The target is the STAS/SEC14 domain-containing protein from Fulvivirga imtechensis AK7.

Target sequence: MNQTLYTSEILNCQYDTETGIFYKYYSGNVEFDDIVYSWNEIIENGLIPQKTRKFLLDYSKANYVSGPETARKIAQFYKQNKRIFSGTKIALIMQRPNQVIFPILVDAECSFMSVKPFYTLNGARDWLS

Starting minibinder sequence: GKEEEIEELLREIYDVLREDYGKTEKKANRVITRLREEKGSDLSAYIKFLKSILNILETAAKN

Here is the predicted structure of the unmutated complex.
Amino acid sequence: MNQTLYTSEILNCQYDTETGIFYKYYSGNVEFDDIVYSWNEIIENGLIPQKTRKFLLDYSKANYVSGPETARKIAQFYKQNKRIFSGTKIALIMQRPNQVIFPILVDAECSFMSVKPFYTLNGARDWLS
Amino acid sequence: GKEEEIEELLREIYDVLREDYGKTEKKANRVITRLREEKGSDLSAYIKFLKSILNILETAAKN
């Protein structure tokens, strides 16, 4: 059963208690600052259920635009929040070639966690299971 | 053939990561490993994918 934890103009967060997956559904134009702001909102308000190890970030309805330098900035954000991200898996739903390089670059910078892009929800869920 | 072209593209991507982005061998190799995991049965589509990745990285390195 999915429980809605957060809603804004560009982001809907839901938690599936059966699988332990924390979902982040993005829409609209999404930039680096939006990603960091939304994570900080979720973290500061204690919205991540305790012991969550599985995240699914769905960008299929979003226009995510960034250069490779943004991957370093996102990786630095994860490094600054190892209390939350160490030992976790983040699956991203991204379908365009220019989108998928960024999670691949982030993963290479963050050996304490796993970050991987997928074309489909089913592939992502299989990897998270 | 296409497999030779794939290996050349991966080598070029590795070189850009090392030379233009300053990645260590370990980090650059991890990126290459992940890019190989994106390979499917359609080799022509995979070549187009790798060319897009190389272009993105080269373009960003000039800016």

All structures and effects on binding described here were computed, and none was measured in a laboratory.

## Design 1: Glu25Lys

Glu25, in the binder's second helix, had no steady contact with the target. Replacing it with lysine gave a poorer predicted binder than the starting design, which remained the incumbent. The model could not place the variant reliably, and no lost contact explained why.

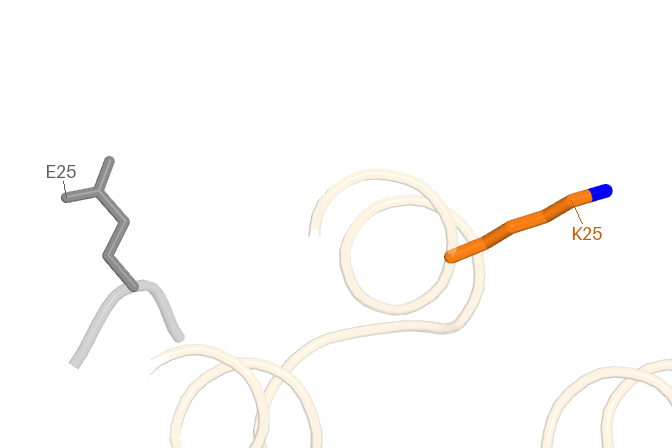
Glu25Lys on the incumbent's pose, with the old side chain gray, the new one orange, and no target residue (blue in other close-ups) near enough to draw. The close-ups each come from a single predicted structure, whose polar contacts are dashed; the text follows the consensus of the predictions, so the two can differ.

## Design 2: Val31Tyr and Leu35Ser

Both substitutions lay in helix 2, where Val31 rested against target Ile104 and Leu35 grazed target Ile101 and Ile104. The pair ranked worse, with no dependable pose. Bulky tyrosine may have crowded this hydrophobic patch, or polar serine may have left it uncovered.

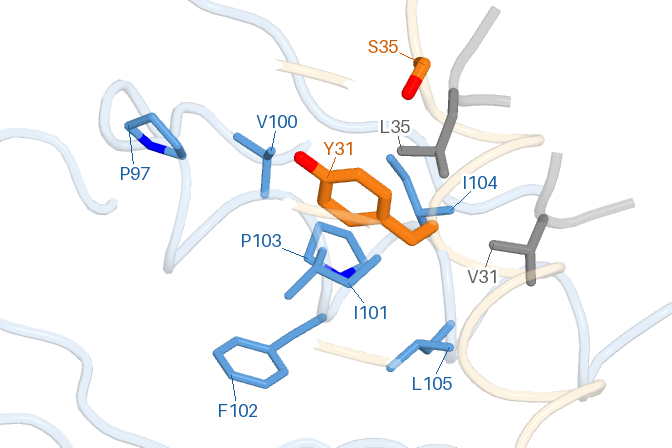
Val31Tyr and Leu35Ser on the incumbent's pose, near target Ile101, Ile104 and Leu105.

## Design 3: Leu35Gly and Ile56Lys

Leu35, at the edge of the same patch, became glycine, while Ile56, which met target Pro68 and Asn98 from helix 3, became lysine. This design was less likely to bind, by the model, and its position was uncertain. Glycine tends to weaken helices, and lysine brought charge to a nonpolar contact, so either could have been responsible.

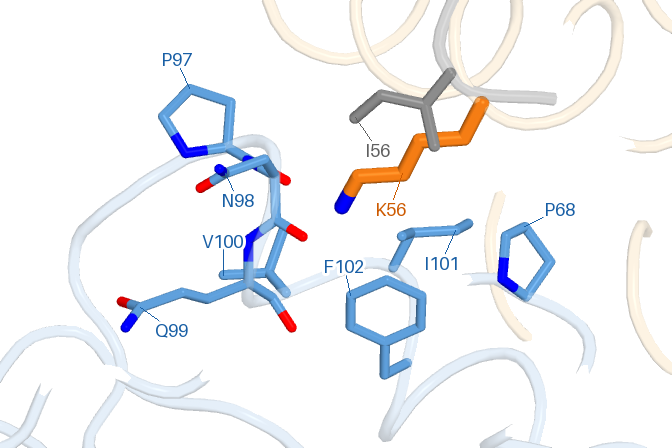
Ile56Lys on the incumbent's pose, near target Pro68, Pro97 and Asn98.

## Design 4: Tyr21His

Tyr21, in helix 1, lay against target Pro68. Histidine here was predicted to be harmful, and no reliable pose emerged. Aromatic rings stack well on proline, and the smaller, more polar imidazole probably covered it less effectively.

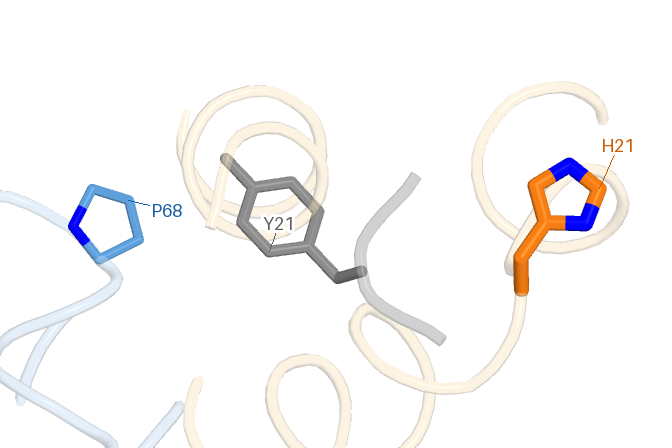
Tyr21His on the incumbent's pose, beside target Pro68.

## Design 5: Glu37Met

From helix 2, Glu37 formed a salt bridge with target Lys116. The methionine variant ranked worse and could not be docked with confidence. A neutral side chain cannot form that ion pair, which suggested that the negative charge mattered.

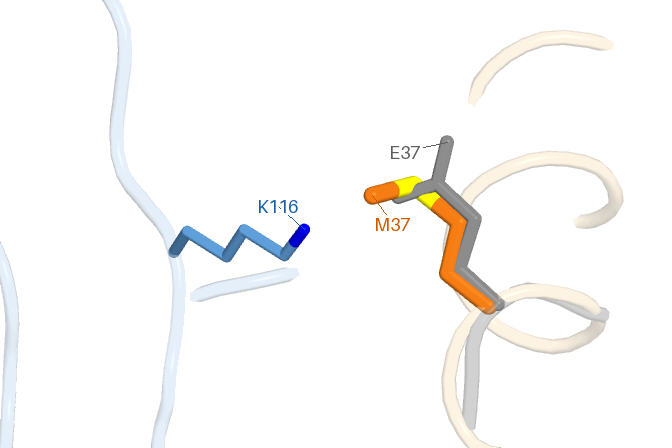
Glu37Met on the incumbent's pose, beside target Lys116.

## Design 6: Leu17Ser and Arg34Ala

Leu17, in helix 1, brushed target Leu105, while Arg34, in helix 2, lay against target Ile104 and paired with target Asp107. Changing them to serine and alanine produced a poorer predicted binder with an uncertain pose. Alanine probably fell short of arginine's partners, but serine might also have loosened the binder's core.

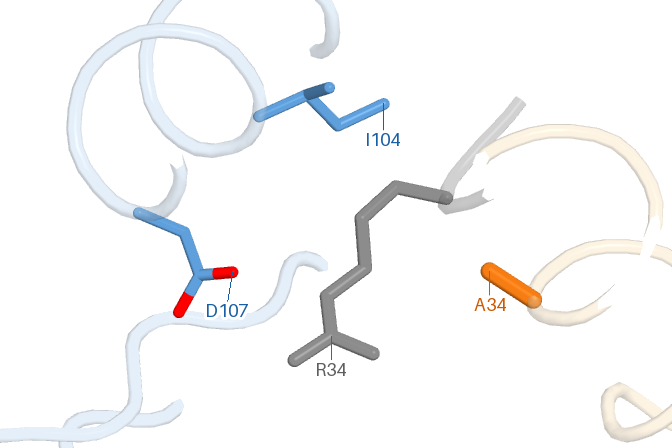
Arg34Ala on the incumbent's pose, near target Ile104 and Asp107.

## Design 7: Arg34Gln

Here Arg34 alone was changed, exchanging the partner of target Ile104 and Asp107 for neutral glutamine. The design ranked better and became the incumbent. Gln34 touched both residues and hydrogen-bonded to Asp107 and the backbone of target Val115. Elsewhere, binder Arg30 settled against Asp107, and binder Ile56 left target Pro68. A long, flexible side chain with hydrogen bonds apparently could serve here without a charge.

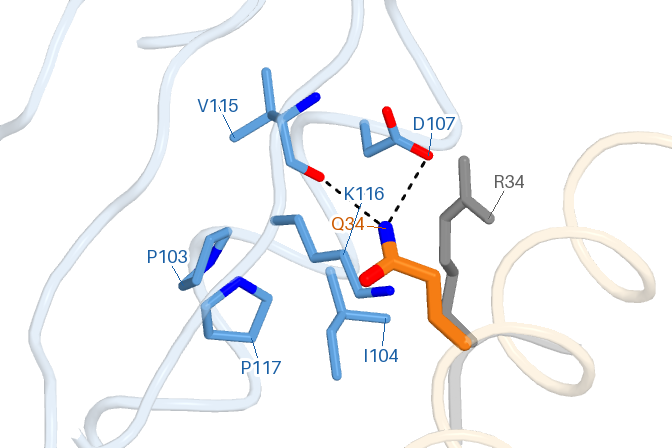
Arg34Gln among target Ile104, Asp107, Val115 and Lys116.

## Design 8: Leu57Phe

Leu57, in helix 3, made glancing contact with target Pro68, Ile101 and Leu105. With phenylalanine, the design was a much poorer predicted binder and had no trustworthy pose. Although the surroundings were hydrophobic, they may have lacked room for a rigid ring.

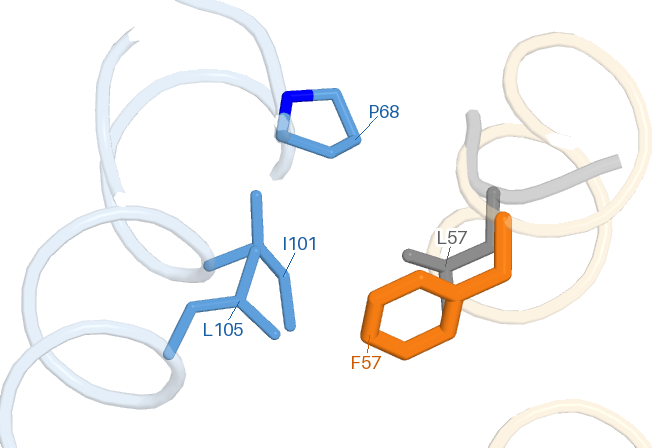
Leu57Phe near target Pro68, Ile101 and Leu105.

## Design 9: Gln34Arg and Ser52Gln

Gln34, hydrogen-bonded to target Asp107 and Val115, reverted to arginine, and Ser52, which touched target Pro97 from helix 3, became glutamine. The combination ranked far better and took over as the incumbent. Arg34 regained its salt bridge with Asp107, despite sitting near the like charge of target Lys116. Gln52 reached target Asn98, and binder Ile56 returned to target Pro68.

This design differed from the start only by Ser52Gln, so that substitution accounted for its advantage over the start, perhaps through greater reach. Whether arginine or glutamine at 34 was the better companion for Gln52 remained untested.

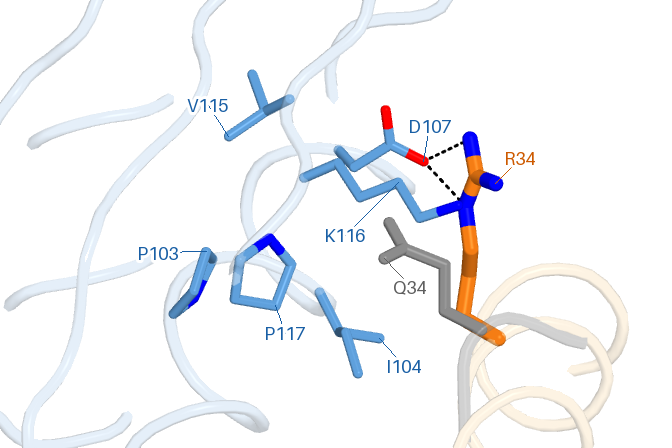
Gln34Arg among target Ile104, Asp107, Val115 and Lys116.

## Design 10: Glu38Met

Glu38, in helix 2, leaned on target Val100 and hydrogen-bonded to target Tyr119. Methionine was predicted to be helpful and was carried forward. It lay against target Pro117 and Tyr119, suggesting that this largely nonpolar corner preferred a flexible hydrophobic chain to a carboxylate. Binder Arg30 and Arg34 also gained hydrogen bonds to the target backbone at Asp107 and Val115, respectively, while Gln52 lost touch with target Asn98.

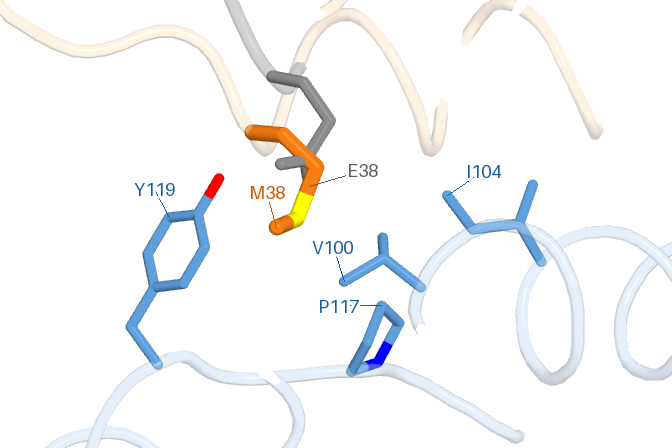
Glu38Met near target Val100, Pro117 and Tyr119.

## Design 11: Gly22Ala

Gly22, in the loop after helix 1, had no lasting contact with the target. The alanine variant ranked far worse. Ala22 made no steady contact either, but the pose shifted: binder Lys23 and Lys27 lost contacts with target Glu109, and binder Arg30 lost its backbone hydrogen bond. The loop may have needed a conformation that only glycine adopts easily.

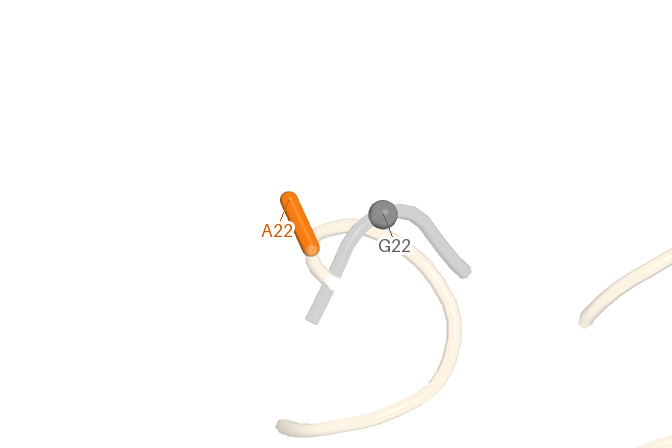
Gly22Ala, with the old binder laid onto the new pose and no target residue close enough to draw.

## Design 12: Arg34His

In the incumbent, Arg34 touched target Ile104 and Lys116, paired with Asp107 and hydrogen-bonded to the Val115 backbone. Histidine made the design much less likely to bind, by the model. His34 kept Ile104 and a hydrogen bond to Asp107 but lost Val115 and Lys116, and binder Glu37 no longer nestled against Lys116. Unlike arginine and glutamine, the short, rigid ring seemed unable to reach the target's strand.

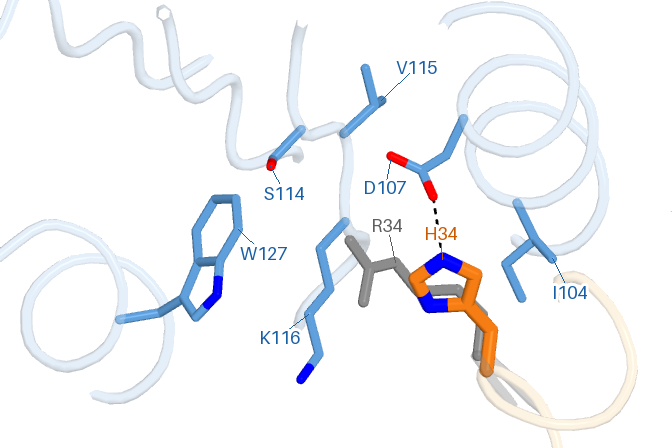
Arg34His among target Ile104, Asp107, Val115 and Lys116.

## Design 13: Lys27Ile

Lys27, in helix 2, ran alongside target Ala108 and Glu109, forming a salt bridge with the latter. Isoleucine was predicted to be very harmful. It still touched Glu109 but lost the salt bridge and Ala108, while binder Arg34 and Glu37 lost contacts with the target strand at Val115 and Lys116. Lysine's length and charge had probably helped to seat the whole helix.

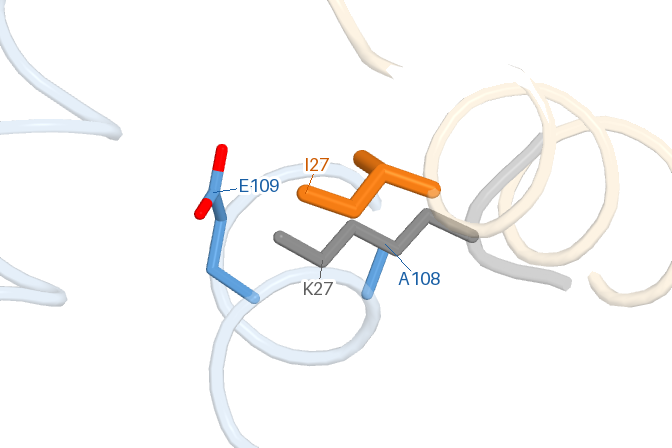
Lys27Ile beside target Ala108 and Glu109.

## Design 14: Phe49Leu

Phe49, in helix 3, covered target Pro97 and Val100. The leucine variant ranked far worse, and the model found no convincing placement for it. Hydrophobicity alone seemed insufficient where a broad aromatic face had spanned these residues.

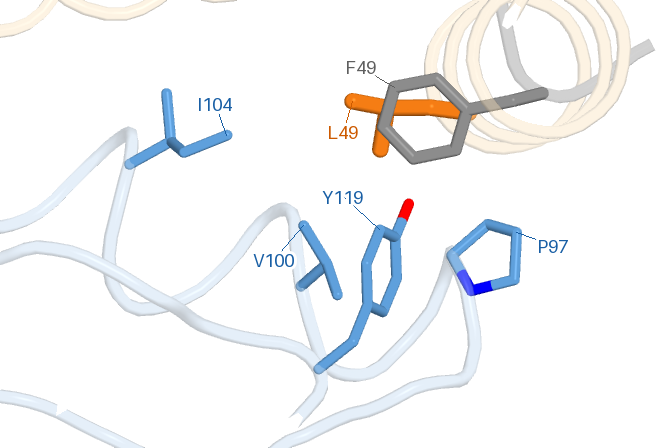
Phe49Leu on the incumbent's pose, near target Pro97 and Val100.

## Design 15: Lys23Met

Lys23, in the loop preceding helix 2, formed a salt bridge with target Glu109. Substituting methionine gave a better predicted binder, which became the incumbent. Met23 only skimmed target Leu105 and Glu109, and binder Arg30 lost its backbone hydrogen bond, so the contacts did little to explain the gain. The salt bridge may have been dispensable because Lys27 already paired with Glu109.

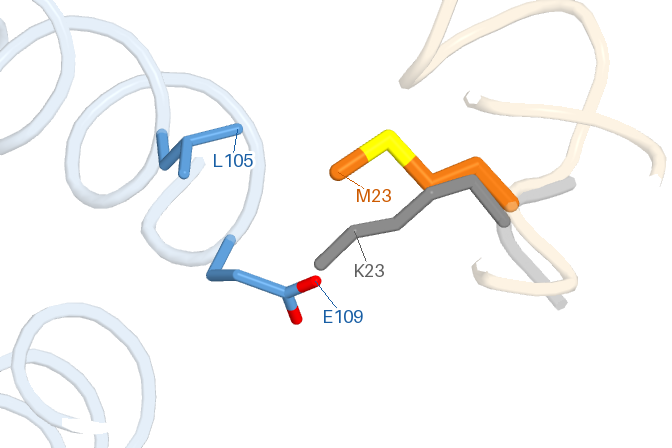
Lys23Met near target Leu105 and Glu109.

## Design 16: Gln52Asn

Gln52 now rested against target Pro97. Shortening it to asparagine made the design rank worse, and the incumbent stood. Asn52 only grazed target Asn98, and binder Met38 lost contact with target Pro117. Like the original serine, asparagine may have been too short, and it is also a poorer helix former than glutamine.

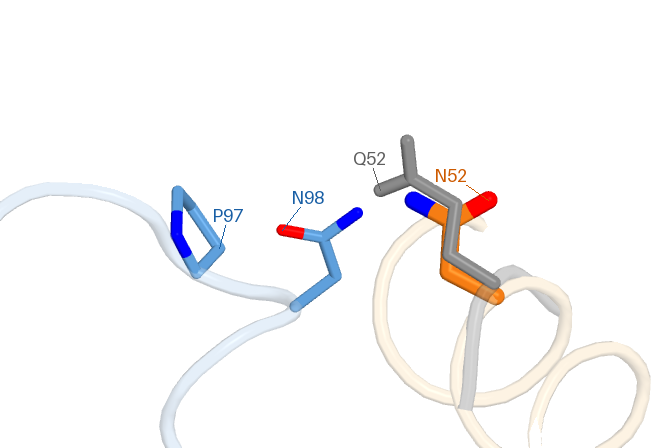
Gln52Asn beside target Pro97 and Asn98.

## What the predictions favored

Design 15 was the best overall. It carried Lys23Met, Glu38Met and Ser52Gln, had a confidently modelled interface and ranked far better than the start.

Final sequence: GKEEEIEELLREIYDVLREDYGMTEKKANRVITRLREMKGSDLSAYIKFLKQILNILETAAKN

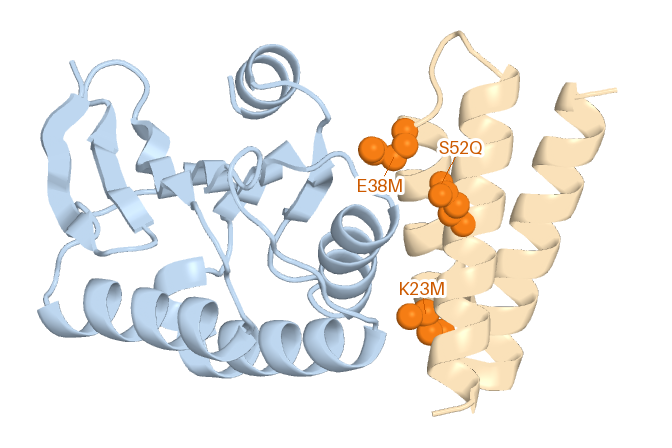
The final complex, with the target pale blue, the binder pale orange and the side chains that differ from the start as orange spheres.

The predictions favored closely fitted hydrophobic side chains over target Pro68, Pro97, Val100, Ile101 and Ile104. The binder needed aromatic rings at Tyr21 and Phe49 and did better with leucine than phenylalanine at 57. Val31, Leu35, Ile53 and Ile56 supplied further nonpolar contact, although none was tested alone. Methionine at 38 suited target Pro117 and Tyr119, and glutamine at 52 suited the surface near target Pro97.

Along helix 2, the model preferred complementary polar partners: binder Lys27 for target Glu109, Glu37 for target Lys116, and arginine or glutamine at 34 to link target Asp107 with the Val115 backbone. Binder Arg30 also paired with Asp107 but was never varied. Not every salt bridge was needed, since methionine outranked lysine at 23.

The changes to avoid, by these predictions, were shrinking the aromatic residues, enlarging Leu57, shortening the side chains at 34 or 52, and placing hydrophobic residues at 27 or 37. Replacing Gly22 with alanine or reversing the charge of Glu25 was also predicted to be harmful, even though neither residue steadily touched the target.